The chain of this target, as shown here, ends in a proline, and that last residue is no loose end. Together with the isoleucine before it, it forms a greasy knob beside a helix that carries an exposed phenylalanine. Nearby, strands present several aromatic side chains with a few acidic groups among them. A binder for this site has to cover oily surface while coping with scattered charge.

The target is the Nudix hydrolase domain-containing protein from Candidatus Amesbacteria, a member of a family best known for cleaving nucleoside diphosphates linked to other groups. Everything below, structures and outcomes alike, comes from computer modelling and not from measurement.

Target sequence: MTSGAKGLVVYKNNILLYLRDNKPGIPYPNMWDMPGGGREEGESFEETARREIKEEFGVRPINIKYIGSEYYSGREAWRFICFLDQEEYEKIKLGDEGKKYKFFTLDEISNLNLIQPLKNFINNNREILKSIIENGAEIEPEKFFLANIP

Starting binder sequence: EDDEDDEDGEDGEEGKKIKEKIIEILNPIYDILYSILNILVALNKILKSLAGDDSEAAELATKVADIIAIFKKMLLAIDMAKYALSQ

Predicted complex (target, then binder):
């Protein structure tokens, strides 16, 4: 079982999510997700998150911060939050597979059909995310970690 | 001895392999602590449900909450160590 990384992509007050393909045999078909995947040989988990964001959205964000890991079933998901500047935002494009993406406010995310791990992450960290995204609060990875353990 | 090619190449890969081995040791320690934390949280919920008029249950809930805080700090320390080693 391989640990991986995920990146929550933010521009101004909006979170960028993509809609997973509606194909048989894939996990969580037709549900909203953030970029993520397994670490490749020679990568840090931060590099994994940047690579997955580039694969999904065509941008490799410079401003990326660690926000704690999530643990379940013997596997770890190393979580990052990324703040795009305007130049990076303008470079965003959907991959060639015809995937859909959209920016949502944190409030709008409550109405989305999110994959369960993302839904749990948002629910556990809603106030921390709101303070960072909407109010410019500093990122403190320990607060994210502590919010996501029992 | 100054066999630079062999030692430098192996030191770089050996250092990365040592970090991965340390993470592999930390993972089962994390699993054990996480499992104990879940038990303590369940116990704390039971004690809190009994703590209305029962001062002994309330006192025990406070002590269990203190132990929970210690376990959370240990898990956080392991998480941050694994992150640092993975960079």
């Amino acid at each position: 079982m391989t640990s991986g990384a995920k990146g929550l992509v933010v521009y101004k007050n909006n979170i960028l999510l993509y809609l997973r393909d509606n194909k048989p045999g894939i996990p969580y078909p037709n549900m909203w997700d953030m970029p993520g995947g397994g670490r490749e040989e020679g990568e840090s988990f931060e590099e994994t998150a940047r690579r997955e964001i580039k694969e999904e959205f065509g941008v490799r964000p410079i401003n990326i911060k660690y926000i704690g890991s999530e643990y379940y079933s013997g596997r770890e998901a190393w979580r990052f939050i990324c703040f795009l500047d305007q130049e990076e935002y303008e470079k965003i494009k959907l991959g060639d597979e015809g995937k859909k993406y959209k920016f949502f406010t944190l409030d709008e995310i409550s109405n989305l059909n999110l994959i369960q791990p993302l839904k749990n992450f948002i629910n556990n960290n809603r106030e921390i995310l709101k303070s960072i995204i909407e109010n410019g609060a500093e990122i403190e990875p320990e607060k994210f970690f502590l919010a996501n353990i029992p | 001895e100054d066999d630079e090619d062999d030692e430098d190449g192996e030191d770089g890969e050996e250092g990365k392999k040592i970090k991965e081995k340390i993470i592999e040791i930390l993972n089962p320690i994390y699993d054990i602590l996480y499992s104990i934390l879940n038990i303590l949280v369940a116990l704390n919920k039971i004690l809190k449900s009994l703590a209305g008029d029962d001062s002994e249950a309330a006192e025990l809930a406070t002590k269990v909450a203190d132990i929970i805080a210690i376990f959370k700090k240990m898990l956080l320390a392991i998480d941050m160590a694994k992150y640092a080693l993975s960079q």

The binder is an 87-residue minibinder that meets the target with two helices. In the starting model, the binder's helix 1 lays Y34, L37 and V41 against the target's P150, while Y30 reaches the target's Y71 and F145. Helix 2 runs past F145 towards the target's Y66 and W78. Each step below changes the best design so far, called the parent, and a variant replaces the parent only if it is predicted to do better.

The first step combines N38Q, on helix 1, with L76F, on helix 2. N38 only grazes P150, while L76 packs against E142 and F145. With N38Q and L76F, the predicted affinity of the binder for the target rises, and this variant becomes the parent. Q38 still only grazes P150. F76 keeps both of its predecessor's contacts and adds P141, so the larger aromatic side chain probably helps, though the pair was not separated.

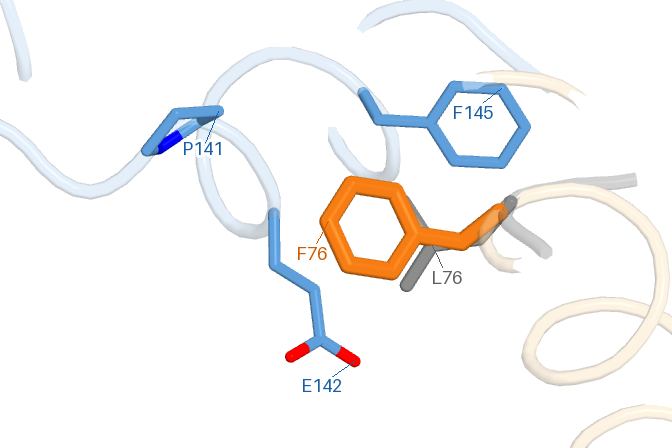
Close-up of L76F, old side chain gray and new one orange, with target residues P141, E142 and F145 in blue. The close-ups each come from a single predicted structure, whose polar contacts are dashed; a bond that most other predictions lack is treated as absent in the text.

Next comes Y83R, near the end of helix 2. Y83 hydrogen-bonds to E46 and packs on Y66, W78 and F80. Predicted binding by the Y83R variant trails that of the parent, which stays in place. R83 still lies against Y66 and W78 but loses F80 and the hydrogen bond to E46. Those losses are the likeliest reason, since arginine's positive charge makes no modelled salt bridge with E46 in return.

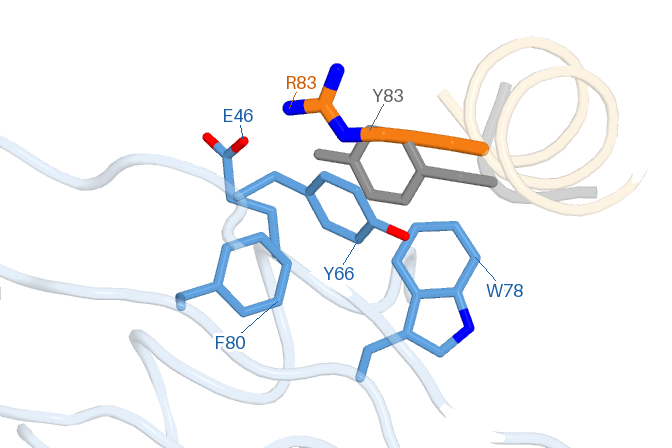
Close-up of Y83R, old side chain gray and new one orange, with target residues E46, Y66, W78 and F80 in blue.

The third step pairs E20R with K72Y. On helix 1, E20 sits loosely by the target's R39. On helix 2, K72 packs on L146 and I149, and its side chain hydrogen-bonds to the backbone of P150. Engineered into the parent, E20R and K72Y are predicted to loosen binding drastically, so the parent is kept. The model finds no reliable placement for the variant, leaving no new contacts to read. E20R does set a positive charge near another one, a plausible handicap, but the two substitutions can't be told apart.

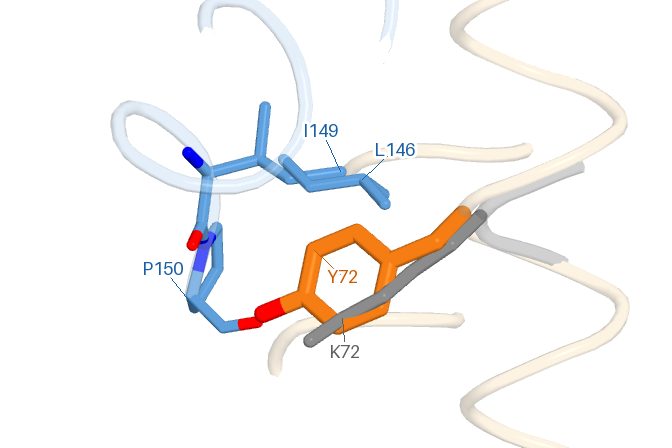
Close-up of K72Y, laid onto the earlier design's pose, with target residues L146, I149 and P150 in blue.

The fourth step makes E20D and L37Y, both on helix 1. E20 is again the loose neighbor of R39, and L37 packs on P150. With E20D and L37Y, the affinity of the binder for the target is predicted to fall, and the parent is unchanged. D20 stays near R39 much as before. Y37 gains I149 and a hydrogen bond to the backbone of P150, but K72 loses its own bond there and V41 drops off P150. The new polar contact may simply replace an old one.

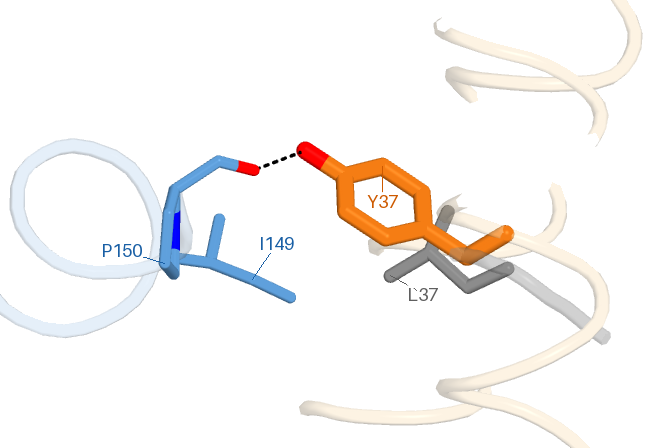
Close-up of L37Y, old side chain gray and new one orange, with target residues I149 and P150 in blue.

E20R returns in the fifth step, now with K72E. The parent's contacts are as before: E20 near R39, and K72 on L146, I149 and the backbone of P150. Predicted binding by the E20R and K72E variant trails that of the parent by a wide margin, and the parent stays. Again no dependable placement emerges. Both substitutions reverse a charge, which may be costly, but the result doesn't show which one matters more.

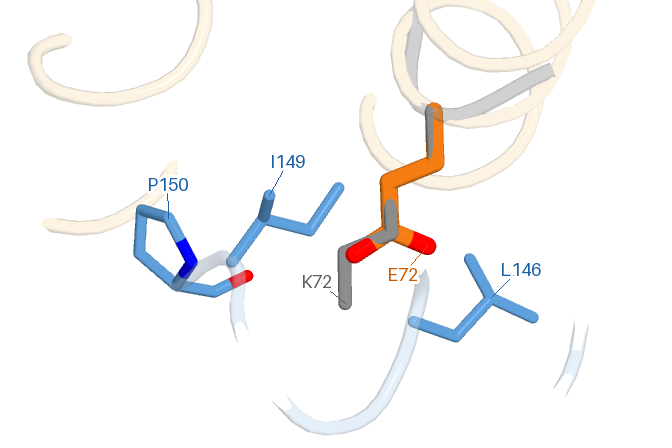
Close-up of K72E, laid onto the earlier design's pose, with target residues L146, I149 and P150 in blue.

The sixth step joins Y30W to K72M. Y30 packs on Y71 and F145; K72 has the contacts just described. Engineered into the parent, Y30W and K72M are predicted to loosen binding, so neither is carried forward. W30 keeps Y71 but not F145. M72 still covers L146 and I149, yet its side chain can't replace lysine's hydrogen bond to P150, which may be part of the cost. Y34 and V41 also lose contacts at the target's chain end.

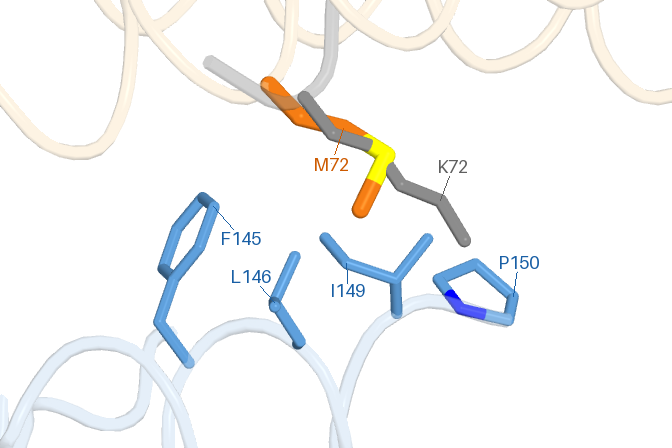
Close-up of K72M, old side chain gray and new one orange, with target residues F145, L146, I149 and P150 in blue.

The seventh step alters two neighbors on helix 1, Y34L and L37M. Y34 packs on I149 and P150, and L37 on P150. With Y34L and L37M, the predicted affinity of the binder for the target falls steeply, and the parent remains. The model offers no trustworthy arrangement to compare. Y34L removes an aromatic ring from the proline, a plausible loss, but L37M changed at the same time.

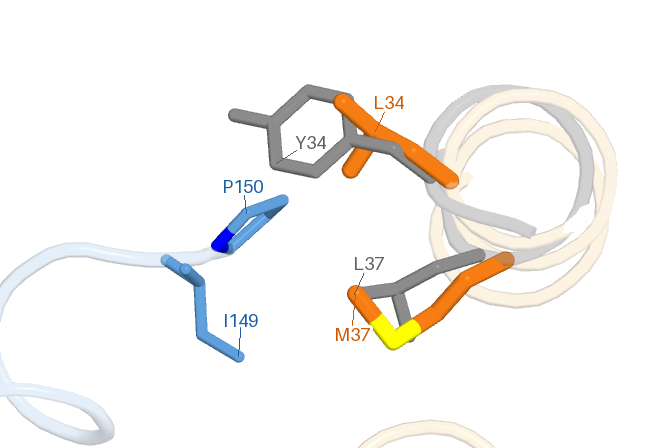
Close-up of Y34L and L37M, laid onto the earlier design's pose, with target residues I149 and P150 in blue.

In the eighth step, F76L is tried with Q87L. F76 packs on P141, E142 and F145, while Q87, at the binder's tail, lightly brushes S44, F45 and E46. Predicted binding by the F76L and Q87L variant trails that of the parent, which holds its place. L76 keeps E142 and F145 but no longer reaches P141, and L87 has no lasting contact with the target. Leucine's smaller, non-aromatic side chain is a reasonable suspect, with Q87L as a possible accomplice.

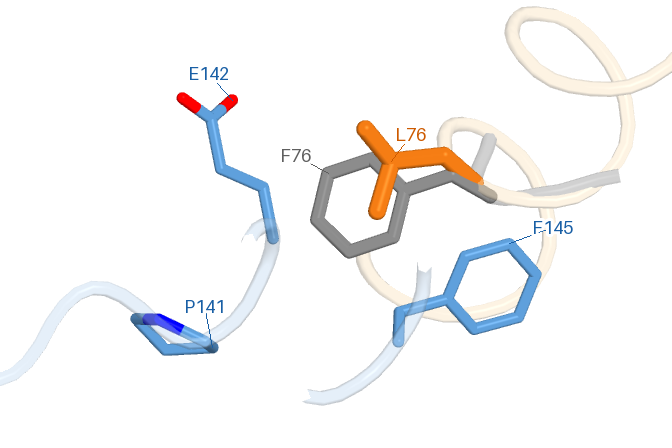
Close-up of F76L, old side chain gray and new one orange, with target residues P141, E142 and F145 in blue.

The ninth step brings back L37Y, this time beside Y83L. L37 packs on P150; Y83 covers Y66, W78 and F80 and hydrogen-bonds to E46. Engineered into the parent, L37Y and Y83L are predicted to loosen binding severely, and the parent stands. No credible pose is left to inspect. Leucine at 83 offers neither an aromatic ring nor a hydrogen-bonding group, which may matter, though L37Y shares the blame.

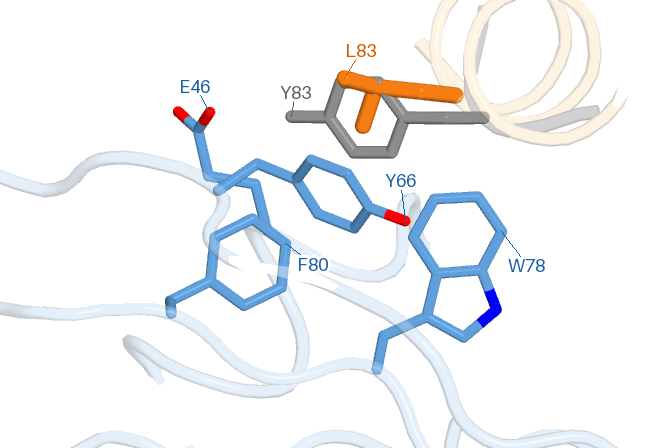
Close-up of Y83L, old side chain gray and new one orange, with target residues E46, Y66, W78 and F80 in blue.

The tenth step is a single substitution, L75H, in the middle of helix 2. L75 packs on F145. With L75H, the affinity of the binder for the target is predicted to fall sharply, so the parent keeps leucine. The model can't place this variant convincingly. Here nothing else changed, so the result belongs to position 75; histidine is more polar than leucine and probably a poor partner for F145.

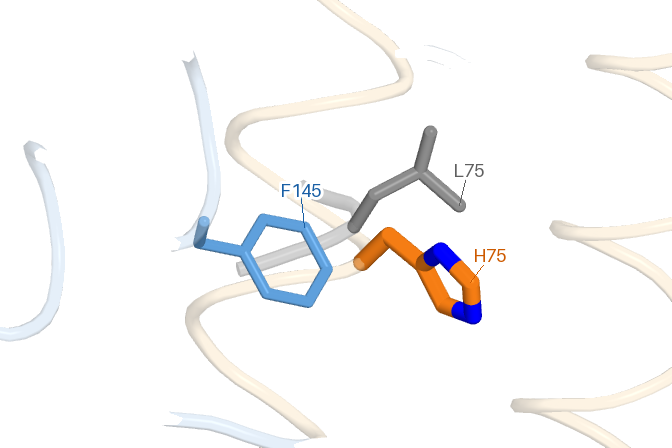
Close-up of L75H, old side chain gray and new one orange, with target residue F145 in blue.

The eleventh step is also single: D79M, on helix 2. D79 hydrogen-bonds to Y66 and S69 and packs on F145. Predicted binding by the D79M variant surpasses that of the parent, and M79 is carried forward. M79 gives up the hydrogen bonds but packs on Y66, G68, S69 and F145. A flexible, uncharged side chain probably suits this largely nonpolar patch better than an acid does.

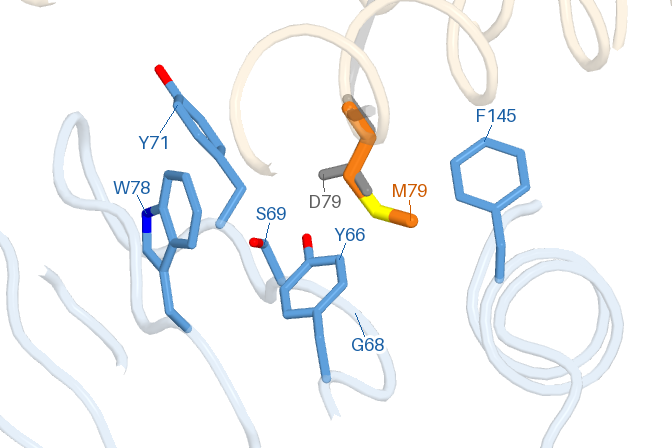
Close-up of D79M, old side chain gray and new one orange, with target residues Y66, G68, S69, Y71, W78 and F145 in blue.

The twelfth step combines V41Y on helix 1 with K72L on helix 2. V41 packs on P150. K72 packs on I149 and hydrogen-bonds to the backbone of P150. Engineered into the parent, V41Y and K72L are predicted to loosen binding, and the parent is retained. Y41 only skims P150, and L37 loses that proline too. L72 rests on L146 and I149 but, being nonpolar, can't restore the hydrogen bond, one likely contributor.

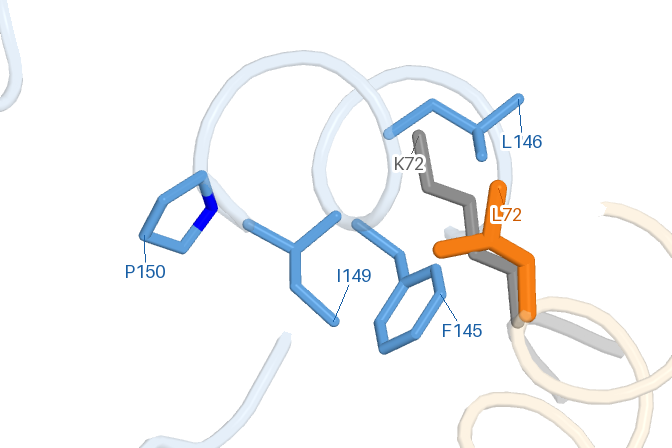
Close-up of K72L, old side chain gray and new one orange, with target residues F145, L146, I149 and P150 in blue.

The thirteenth step sets L75P beside Y83F. L75 packs on F145 and I149; Y83 has its hydrogen bond to E46 and its packing on Y66, W78 and F80. With L75P and Y83F, the predicted affinity of the binder for the target drops heavily, leaving the parent unchanged. F83 keeps the packing and loses the hydrogen bond. P75 keeps only F145, while Y34, L37 and V41 all leave P150. Proline tends to disturb a helix, which could explain so broad a shift.

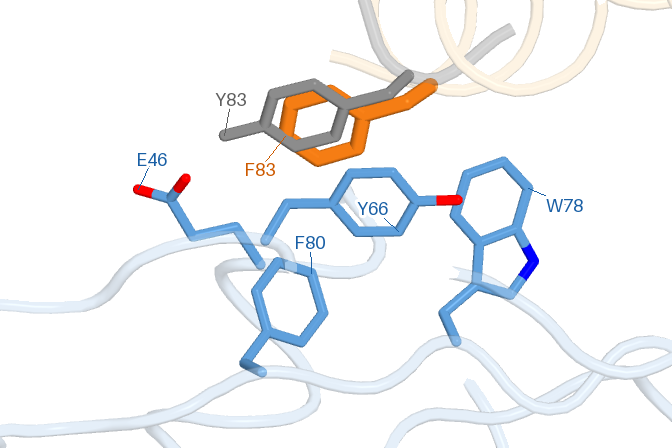
Close-up of Y83F, old side chain gray and new one orange, with target residues E46, Y66, W78 and F80 in blue.

The fourteenth step changes helix 1 twice, with K16Y and L37F. K16 hardly meets G42, and L37 packs on I149 and P150. Predicted binding by the K16Y and L37F variant resembles that of the parent, which is kept. Y16 is as marginal as K16 was, and F37 holds the same two residues. Elsewhere, N27 gains Y71, while E20 loses its salt bridge with R39 and Y34 and V41 lose P150. The contacts don't explain why these changes balance.

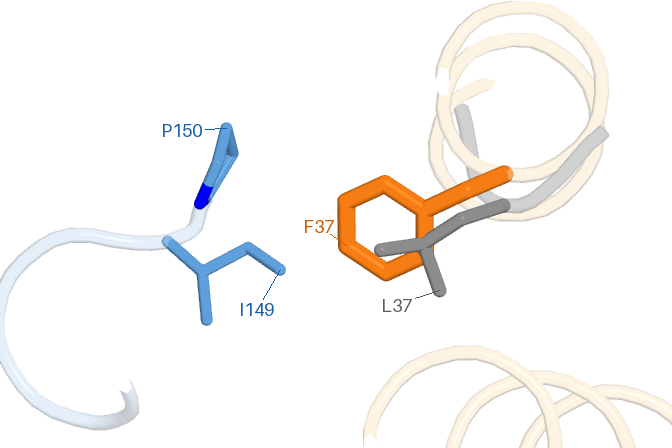
Close-up of L37F, old side chain gray and new one orange, with target residues I149 and P150 in blue.

The fifteenth step makes N27V and D31P, also on helix 1. N27 lightly touches E76, and D31 lightly touches Y71. Engineered into the parent, N27V and D31P are predicted to tighten binding, and both are carried forward. V27 now packs on Y71, and P31 on Y71 and Y72; M79 and K82 also reach Y71. Two polar side chains have given way to nonpolar ones beside tyrosines, a likely benefit, though their shares are unknown. The salt bridge between E20 and R39 disappears without spoiling the gain.

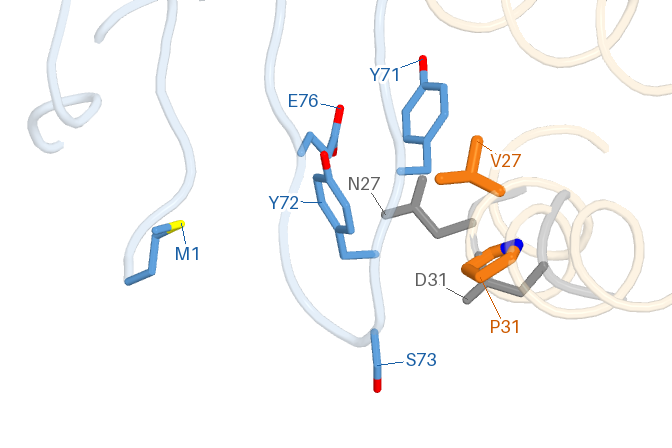
Close-up of D31P and N27V, old side chains gray and new ones orange, with target residues M1, Y71, Y72, S73 and E76 in blue.

The sixteenth step is F76I alone. F76 packs on P141, E142 and F145. With F76I, the affinity of the binder for the target is predicted to fall a long way, so phenylalanine stays. I76 touches E142, F145 and L146 but misses P141, and contacts from P31, Y34 and L37 are lost as well. As with leucine earlier, a smaller side chain without an aromatic ring seems a weak substitute.

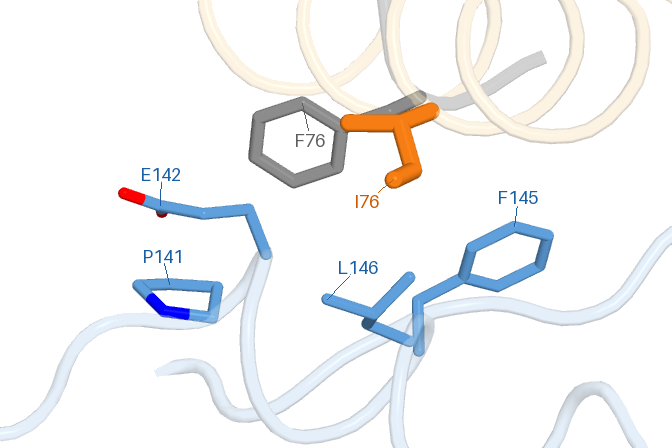
Close-up of F76I, old side chain gray and new one orange, with target residues P141, E142, F145 and L146 in blue.

The seventeenth step pairs L75I with Y83E. L75 packs on F145. In this parent, Y83 packs on Y66 and W78 and no longer shows a hydrogen bond to E46. Predicted binding by the L75I and Y83E variant trails far behind that of the parent, which remains. I75 touches F145 and I149, and E83 still lies along Y66 and W78, so the contacts alone don't account for the size of the fall. Replacing a neutral aromatic ring with a negative charge is one plausible cause.

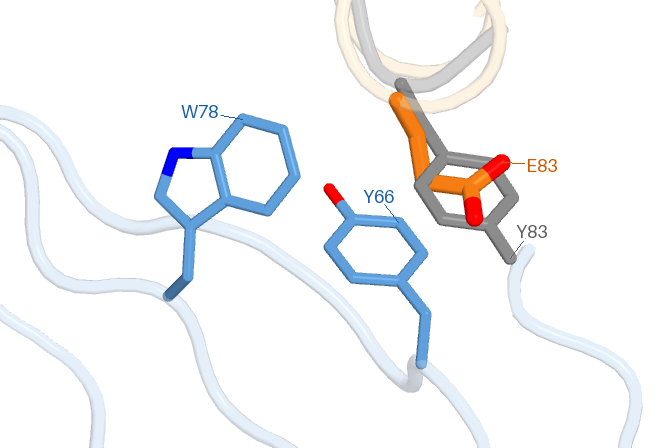
Close-up of Y83E, old side chain gray and new one orange, with target residues Y66 and W78 in blue.

The eighteenth step tries L75M with Y83R. The starting contacts are the same: L75 on F145, Y83 on Y66 and W78. Engineered into the parent, L75M and Y83R are predicted to preserve binding, and the parent is kept. M75 still covers F145, and R83 still covers Y66 and W78. Arginine trailed at this position earlier, but there it replaced a tyrosine that was bonded to E46; here that bond was already absent, which may be why the exchange costs little.

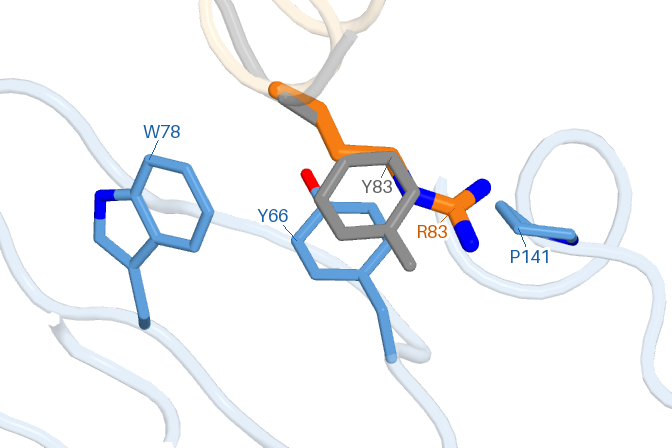
Close-up of Y83R, old side chain gray and new one orange, with target residues Y66, W78 and P141 in blue.

The nineteenth step is K82I, on helix 2. K82 packs on Y71 and W78 and forms a salt bridge with E76. With K82I, the predicted affinity of the binder for the target stays about where it was, and the parent keeps its lysine. I82 holds both aromatic residues without the salt bridge, and V27 picks up contact with E76. The charge pair apparently adds little beyond the packing.

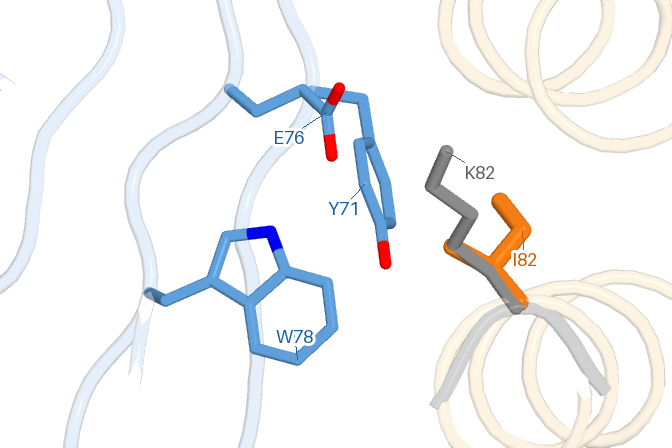
Close-up of K82I, old side chain gray and new one orange, with target residues Y71, E76 and W78 in blue.

That was the last step. The best design overall is the parent from the fifteenth, carrying N27V, D31P, N38Q, L76F and D79M, and it is predicted to bind far better than the starting design.

Final binder sequence: EDDEDDEDGEDGEEGKKIKEKIIEILVPIYPILYSILQILVALNKILKSLAGDDSEAAELATKVADIIAIFKKMLFAIMMAKYALSQ

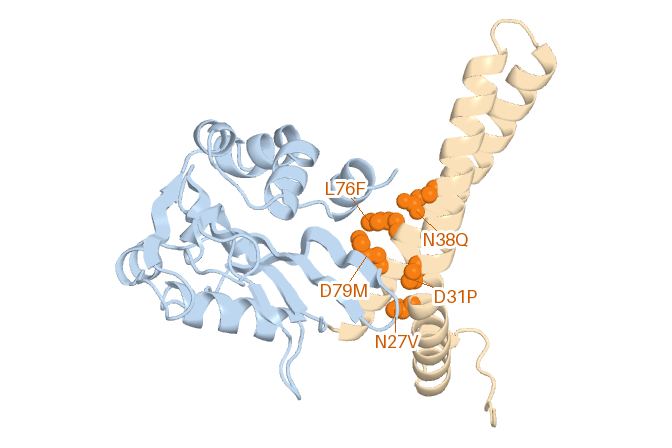
The whole final complex, target pale blue and binder pale orange, with the side chains that differ from the start as orange spheres.

What does this target want from a binder? Above all, the predictions favor nonpolar packing along helix 2. Position 76 wants phenylalanine, which reaches P141, E142 and F145; isoleucine alone was much worse, and leucine was worse alongside another change. Position 75 wants a nonpolar side chain against F145. Leucine is the safe choice, methionine was tolerated in a pair, and histidine alone did badly. Position 79 favors methionine over aspartate, the clearest single gain.

At 72, the predictions favor lysine, which combines packing on I149 with a hydrogen bond to the backbone of P150. Tyrosine, glutamate, methionine and leucine all came out worse, though always with a partner substitution. At 83, tyrosine is the steady choice against Y66 and W78. Arginine's fate depended on the parent, while leucine, phenylalanine and glutamate appeared only in pairs that fell far behind.

On helix 1, nonpolar side chains at 27 and 31 are favored together beside Y71 and Y72. Y34, L37 and V41 serve the I149 and P150 end; phenylalanine at 37 was tolerated in a pair, but no pair containing tyrosine there kept up. Salt bridges look secondary: the final model lacks the one to R39, and removing the one to E76 changed little. The predictions therefore advise against spending polar or charged groups on the greasy patches, and against giving up lysine 72's combination of packing and hydrogen bonding.